# Fitting a nanobody to a cryptophyte phosphatase domain

The surface this nanobody covers, on a tyrosine-protein phosphatase domain-containing protein from Cryptophyceae, consists of an N-terminal loop, short strands and neighbouring helices. It combines hydrophobic side chains, exposed backbone and charged groups.

Target: MAAKVVPPFRFAIVEVGVYRGAYPTLKNFAFLKSLHLKTMISLIPETPTNDLEDFCAMEGIQHIHHMVEKRKDDLTITVKDVVSILSTIVRSSQLPIYVHCLDGSEVTGLVFACLRRLQAWHYECIVNEFCRYARSGEISSAGV

Starting nanobody: EVQLVESGGGLVQAGGSLRLSCVASGITIRNDQLAWYRQPPGNERDWVATIGLRQTLYADSVKGRFTVSRDNAKNTLYLQMNSLEPEDTATYYCWDNDREIWGQGTLVTVSS

Here is the predicted structure of the unmutated complex.
């Protein structure tokens, strides 16, 4: 029997070779392998689990962890974190890349809202993309 | 009422071709990220392909044989399936990733 191929929750294509979604589980590894990732960025409060670390090592994926918590009123992500993440995303040698948090929503959404800001997207388009994956449908950041 | 309706399934011989359609109503699928899944008899749904604005991704098992496209004027997603194999036998579902809506499915049977 061929293994099941299941994308991570909230998986989406942001741009060619730039992907986003939730924290991948064992069911998602066959899908992620098919993307031929060079880089994975985990935006989570704890150190990634051993099965995810082992998967990245076996597939030759550079695994980068930023310690980020989602709190009710804010995120603990810093400007330095955002600059580092965006610098990685824009380097073609680092692609294809999968950027994720726990649920694939607000933390990951903030990073990509910042990317769209750098790309001079119209504000309404940035809001629409962010809200597509957010439960509340609201922007929590005035700067975006 | 919002719905996705697949059609074009049927019985086909191995090596043959089929074109599936997924027509959306009650919503506009322009600019949505859309996907095809399939459920072989007695098994769970399995990912086939995802089409975004600038990239289409295919499962390894269908690369080179299947092509996804959309026609925004007809509000329709297509799956062109060539060089069909018995292992492609499944109910095929379309999925709107942005709206989290499934179609009802269309059965494809590939005989040897």
């Amino acid at each position: 029997m061929a293994a099941k191929v299941v994308p991570p929750f909230r998986f989406a294509i942001v741009e060619v070779g730039v992907y986003r979604g939730a924290y991948p589980t064992l069911k998602n590894f066959a899908f992620l392998k098919s993307l031929h990732l060079k880089t994975m960025i985990s935006l989570i409060p704890e150190t990634p689990t051993n099965d995810l670390e082992d998967f990245c090592a076996m597939e030759g994926i550079q695994h980068i962890h930023h310690m980020v918590e989602k709190r009710k009123d804010d995120l603990t992500i810093t400007v330095k974190d955002v600059v580092s993440i965006l610098s990685t995303i824009v380097r073609s040698s680092q692609l294809p890349i999968y950027v994720h948090c726990l649920d694939g929503s607000e933390v990951t959404g903030l990073v990509f809202a910042c990317l769209r800001r750098l790309q001079a997207w119209h504000y309404e388009c940035i809001v629409n993309e962010f809200c597509r994956y957010a439960r509340s449908g609201e922007i929590s950041s005035a700067g975006v | 009422e919002v719905q996705l309706v697949e059609s074009g399934g049927g019985l086909v011989q191995a090596g043959g071709s089929l074109r599936l359609s997924c027509v959306a109503s009650g919503i506009t699928i322009r600019n949505d990220q859309l996907a095809w899944y399939r459920q072989p008899p007695g098994n769970e749904r399995d990912w086939v392909a995802t089409i975004g604005l600038r990239q289409t991704l295919y499962a390894d098992s269908v690369k080179g044989r299947f092509t996804v496209s959309r026609d925004n004027a007809k509000n329709t997603l297509y799956l062109q399936m060539n060089s069909l194999e018995p292992e492609d036998t499944a109910t095929y579902y379309c999925w709107d990733n942005d709206r989290e809506i499934w179609g009802q499915g269309t059965l494809v049977t590939v005989s040897s």

Numbering runs sequentially along each chain and follows no antibody scheme. All structures and changes in binding here come from computation, not measurement.

Initially, the binder's Gln33 (CDR1), Gln55 and Leu57 (CDR2) and Asn97 (CDR3) meet the target between Phe11 and Tyr19. Binder Asp98 pairs with target Arg132, while framework residues, including Trp47, cover the target's N-terminal loop. Each variant is made from the template, meaning the best design so far.

## 1. Thr50Ile and Leu57Met

Is this CDR2 variant predicted to bind the target worse?

Result: Yes, far worse, so the template stays. Thr50 only grazes target Ile13, but Leu57 rests against target Phe11, Ile13, Tyr19 and Leu35. The variant cannot be placed reliably on the target. Both new side chains are hydrophobic, so shape may be the problem, though neither mutation is isolated.

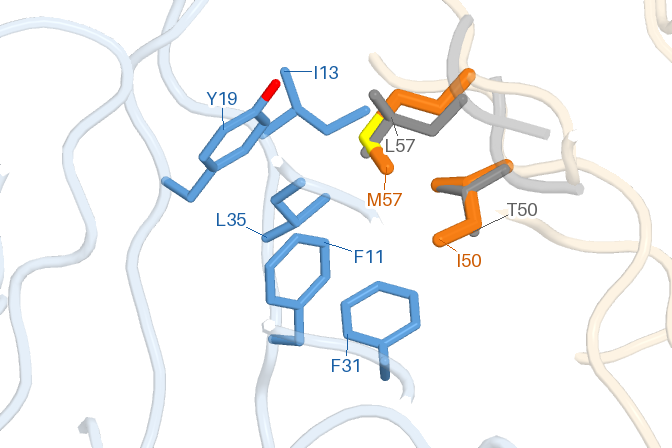
Leu57Met and Thr50Ile, with old side chains in gray and new in orange, beside target Phe11, Ile13, Tyr19 and Leu35 in blue. In every panel, a dashed line is a polar contact in that particular model; the discussion ignores those that don't recur across predictions.

## 2. Leu57Gly, Asn97Leu and Asp98Gln

Where does this variant land relative to the template in predicted binding?

Result: Far below it, and it is dropped. No dependable bound structure emerges. The mutations remove Leu57's hydrophobic side chain, the Asn97 amide that hydrogen-bonds to target Phe11's backbone, and the charge pairing Asp98 with target Arg132. Their effects cannot be separated.

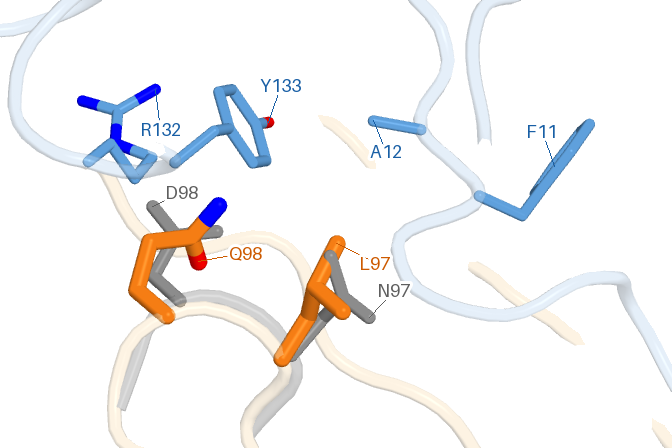
Asn97Leu and Asp98Gln, overlaid on the template's pose, near target Phe11 and Arg132.

## 3. Gln55Ser and Leu57Trp

Do these mutations favour modelled binding or disfavour it?

Result: They strongly disfavour it and are discarded. Gln55 lies against target Ile13, Val16 and Tyr19, hydrogen-bonding to Tyr19 and the Gly17 backbone. The variant's placement is uncertain, but serine may be too short for those bonds, and tryptophan too bulky for leucine's place.

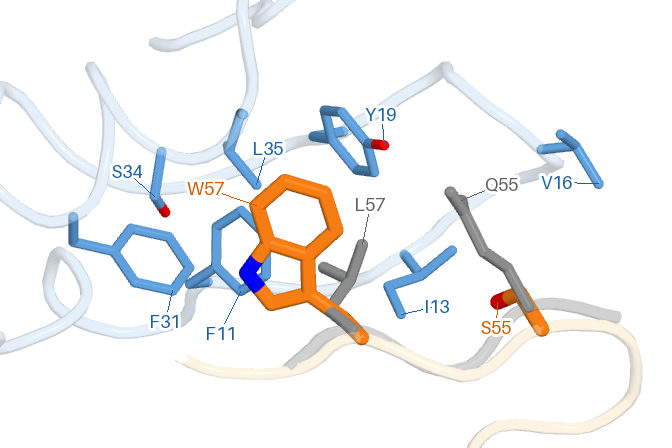
Leu57Trp and Gln55Ser, overlaid on the template's pose, near target Phe11, Ile13, Val16 and Tyr19.

## 4. Gln33Asn, Asp98Pro and Arg99Gly

Is this variant expected to bind worse?

Result: No, better, and it becomes the template. Asn33 gives up glutamine's hydrogen bond to target Phe11, keeps the one to the Ile13 backbone, and touches both Ala12 and Ile13. Pro98 trades a salt bridge to target Arg132 for packing against Arg132 and Tyr133. Gly99 brushes that arginine, whereas Arg99 has no lasting contact.

Elsewhere in the binder, Asp32 and Asp96 gain salt bridges to target Arg132, Thr50 settles against target Ile13, and Asp46 loses its hydrogen bond to target Val5. Proline and glycine may reshape CDR3, but the credit belongs to the mutations jointly.

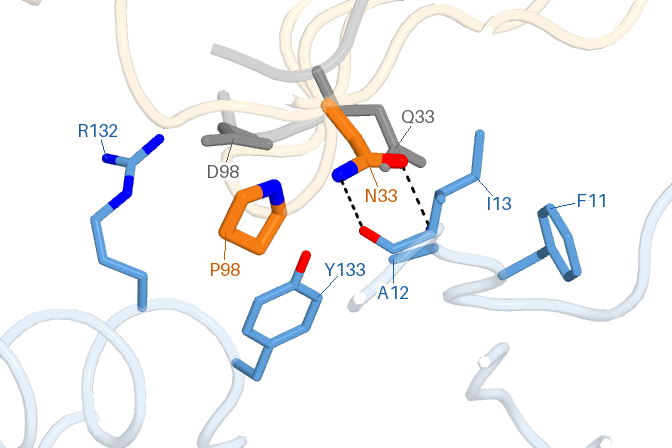
Gln33Asn and Asp98Pro beside target Ala12, Ile13, Arg132 and Tyr133.

## 5. Leu57Val

Where does the prediction put Leu57Val relative to the template?

Result: Below it, so leucine stays. In this template Leu57 touches target Phe11, Ile13 and Leu35, while valine reaches only Ile13. Being one carbon shorter and branched nearer the backbone, valine probably cannot span this hydrophobic patch.

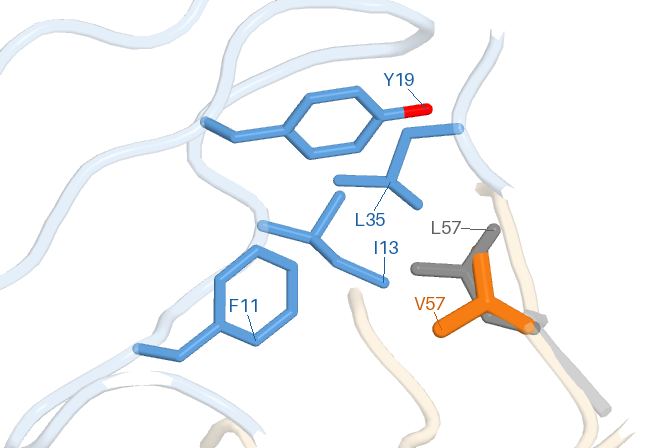
Leu57Val beside target Phe11, Ile13, Tyr19 and Leu35.

## 6. Thr28Ser and Asp32Glu

Do these CDR1 mutations favour predicted binding or disfavour it?

Result: They favour it, and both enter the template. Position 28 has no persistent target contact either way, and both acids at 32 form a salt bridge with target Arg132. The longer glutamate might pair more comfortably, but the contacts do not explain the gain.

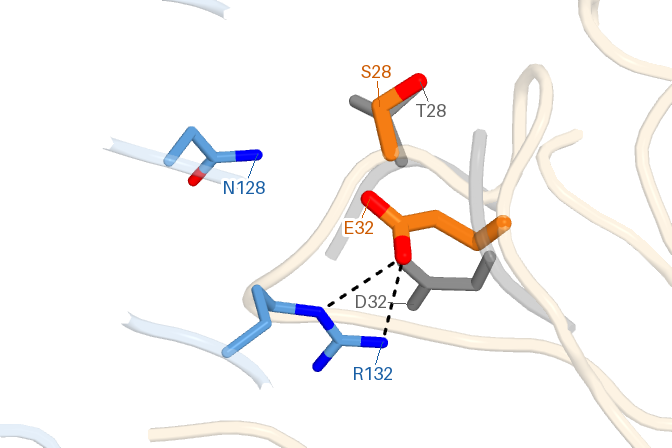
Asp32Glu and Thr28Ser with target Asn128 and Arg132.

## 7. Arg54Gln and Leu57Pro

Is this CDR2 variant predicted to bind worse?

Result: Yes, much worse, leaving the template unchanged. No convincing complex is found. Neutral glutamine cannot reproduce Arg54's salt bridge to target Glu15, and proline may both distort the backbone and forfeit Leu57's hydrophobic packing.

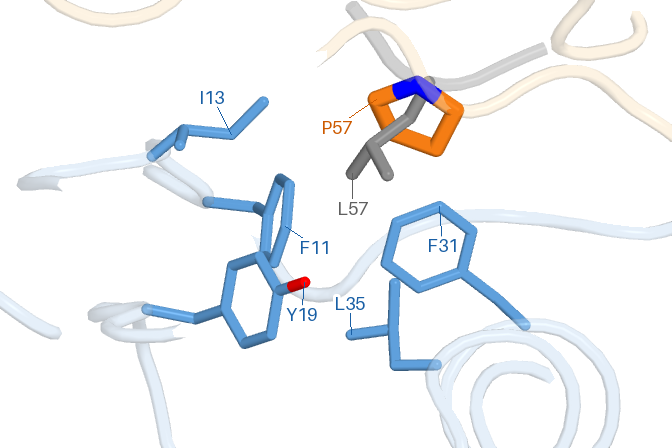
Leu57Pro beside target Phe11, Ile13, Tyr19 and Leu35.

## 8. Ile27Val and Asp96Glu

Where does this variant's computed binding fall relative to the template?

Result: Below it, so neither mutation is kept. Ile27 in CDR1 leans on target Arg132, and Asp96 in CDR3 forms a salt bridge with it. Neither replacement holds a target contact, although binder Glu32 gains packing against that arginine. Both mutations preserve chemical character, which suggests that length matters at one or both positions.

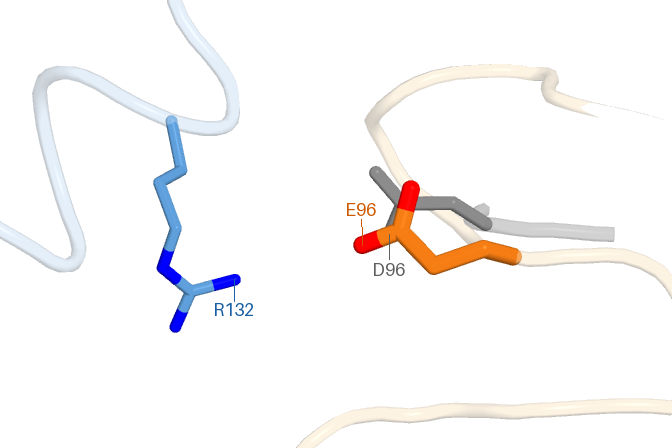
Asp96Glu with target Arg132.

## 9. Asn33Asp and Gln55Glu

Does turning these amides into acids favour or disfavour modelled binding?

Result: It disfavours it heavily, and the template stands. The contacts hardly explain this: Asp33 loses packing against target Ile13 but retains the backbone hydrogen bond, and Glu55 keeps all of glutamine's contacts. A plausible cost is stripping water from negative charges beside backbone and hydrophobic groups that cannot compensate.

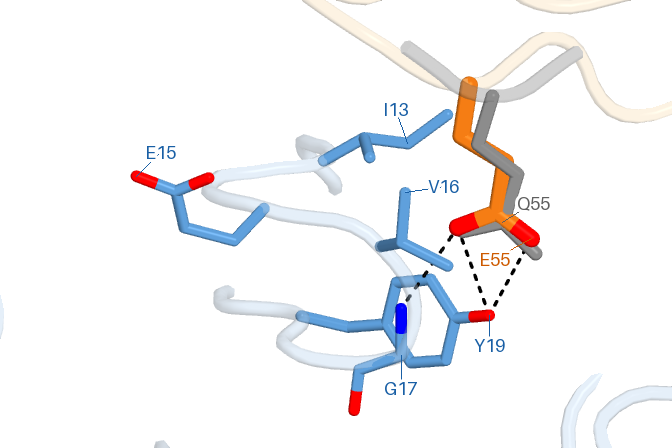
Gln55Glu beside target Ile13, Glu15, Val16, Gly17 and Tyr19.

## 10. Asn97Val

Is the Asn97Val variant expected to bind worse?

Result: No, better, making it the new template. Asparagine's hydrogen bond to the target Phe11 backbone gives way to faint contact with Phe11 and Ala12. That alone does not account for the gain. Valine may be cheaper to remove from water, or may steady CDR3.

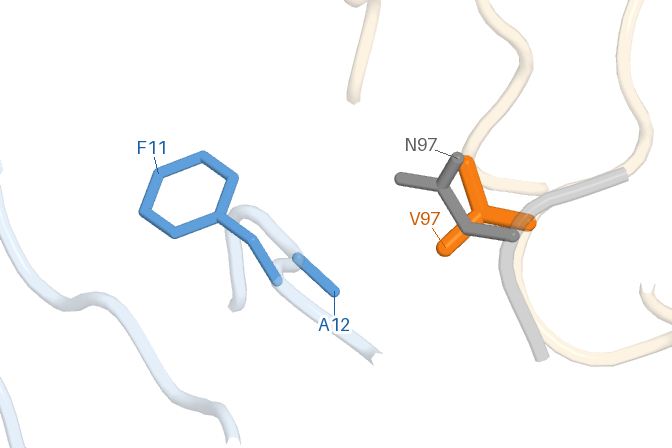
Asn97Val beside target Phe11 and Ala12.

## 11. Val97Thr and Pro98Asp

Where is this CDR3 variant predicted to land relative to the template?

Result: Far below it, and it is set aside. Thr97 merely skims target Phe11. Asp98 loses proline's packing against target Arg132 and Tyr133 without recovering the starting design's salt bridge, and binder Asp96 also loses its bridge to Arg132. Proline may therefore help position its neighbours, though threonine could share the blame.

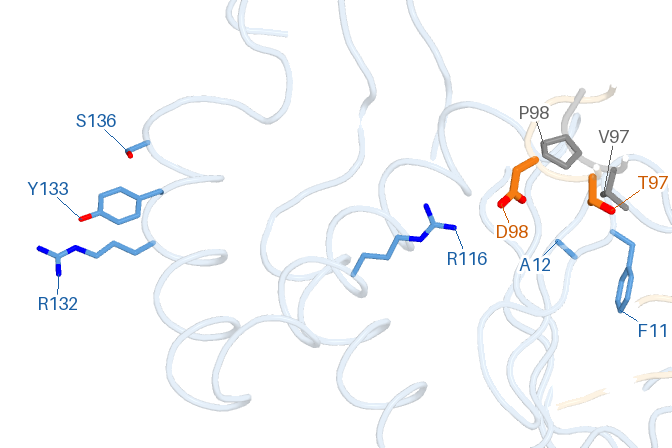
Pro98Asp and Val97Thr with target Phe11, Ala12, Arg132 and Tyr133.

## 12. Asn33Tyr, Arg54Met and Gln55Leu

Do these mutations favour computed binding or disfavour it?

Result: They sharply disfavour it, and none is retained. The variant has no trustworthy binding arrangement. In the template, Asn33 hydrogen-bonds to target Ile13, Arg54 pairs with target Glu15, and Gln55 hydrogen-bonds to target Gly17 and Tyr19. More hydrophobic replacements probably leave these polar partners unsatisfied.

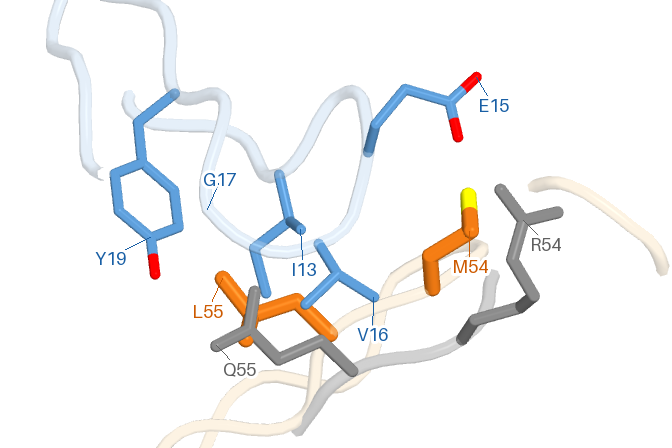
Gln55Leu and Arg54Met, overlaid on the template's pose, near target Glu15, Gly17 and Tyr19.

## 13. Gly52Ile

Is Gly52Ile predicted to weaken binding?

Result: Yes, greatly, so glycine remains. Gly52 in CDR2 makes only glancing contact with target Ile13, and with isoleucine there the binder's position becomes uncertain. There may be no room for a branched side chain, or the loop may need glycine's backbone freedom.

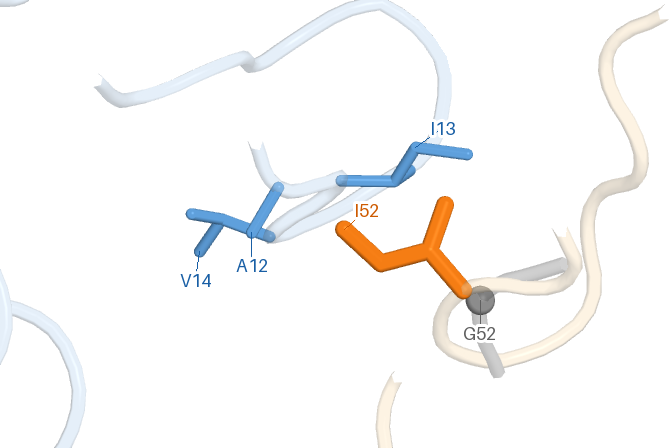
Gly52Ile, overlaid on the template's pose, near target Ala12, Ile13 and Val14.

## 14. Asn33Asp and Leu57Arg

Where does this variant's modelled binding sit relative to the template?

Result: Far below it, and the template is kept. No reliable complex shows the new contacts. Aspartate would bring charge to Asn33's place beside target Ala12 and Ile13, and arginine would bring it to the hydrophobic patch under Leu57. Either could be costly.

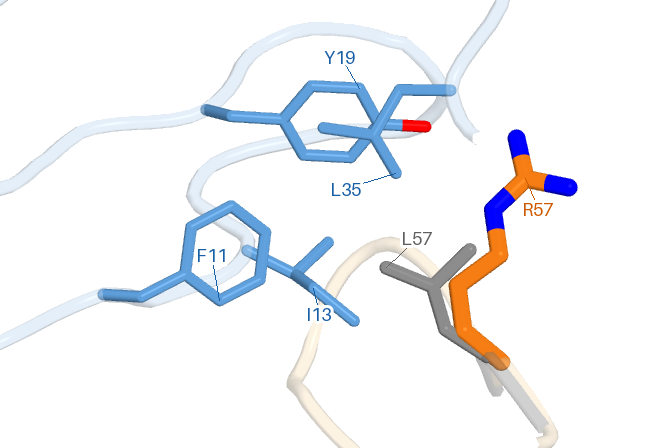
Leu57Arg, overlaid on the template's pose, near target Phe11, Ile13, Tyr19 and Leu35.

## 15. Leu57Ala and Asp96Ser

Do these mutations favour predicted binding or disfavour it?

Result: They disfavour it by a wide margin and are not adopted. The bound arrangement is unresolved. Alanine is probably too small to cover leucine's patch, and serine lacks the charge for Asp96's salt bridge to target Arg132.

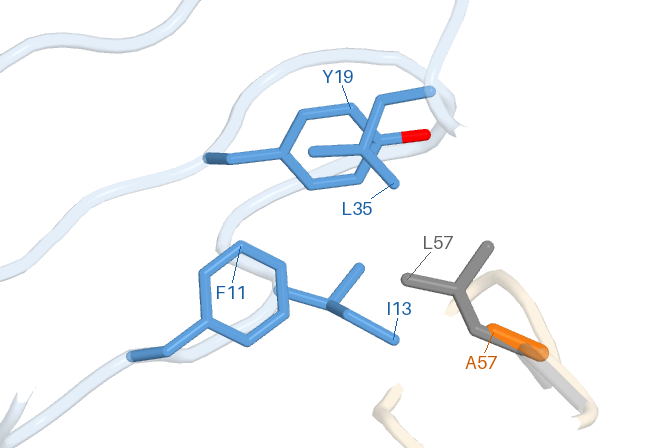
Leu57Ala, overlaid on the template's pose, near target Phe11, Ile13, Tyr19 and Leu35.

## What this target wants

The best design is variant 10, predicted to bind far better than the start, with a confidently modelled interface. It carries Thr28Ser, Asp32Glu, Gln33Asn, Asn97Val, Asp98Pro and Arg99Gly.

Final nanobody: EVQLVESGGGLVQAGGSLRLSCVASGISIRNENLAWYRQPPGNERDWVATIGLRQTLYADSVKGRFTVSRDNAKNTLYLQMNSLEPEDTATYYCWDVPGEIWGQGTLVTVSS

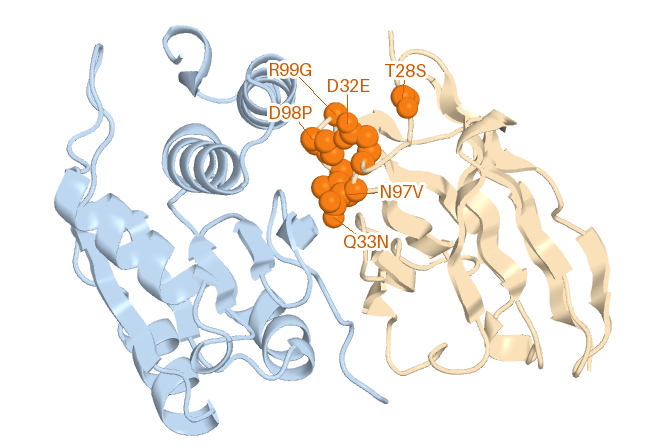
The final complex, with the target pale blue, the binder pale orange and side chains that differ from the start as orange spheres.

The predictions favour leucine at binder position 57, covering target Phe11, Ile13, Tyr19 and Leu35. Every variant replacing it fares worse, although only valine is tested alone. Nearby, they favour glycine at 52 and the neutral amides Asn33 and Gln55 facing the target backbone, with Arg54 retained opposite target Glu15.

Around target Arg132, the favoured arrangement combines the binder's acids Glu32 and Asp96 with packing from Ile27 and Pro98, the latter also meeting target Tyr133. These preferences, like those at 33, 54 and 55, rest on combined mutations, whereas valine's advantage over asparagine at 97 is isolated.

Unvaried binder residues complete the modelled interface. Trp47 lies against target Val5, Pro7 and Phe31, Glu44 and Asp46 pair with target Lys4, and Glu100 pairs with target Arg10.

The predictions argue against bulk at 52, shortening Leu57, acids or hydrophobic groups in place of the amides at 33 and 55, and mutations that pull Asp96 away from target Arg132.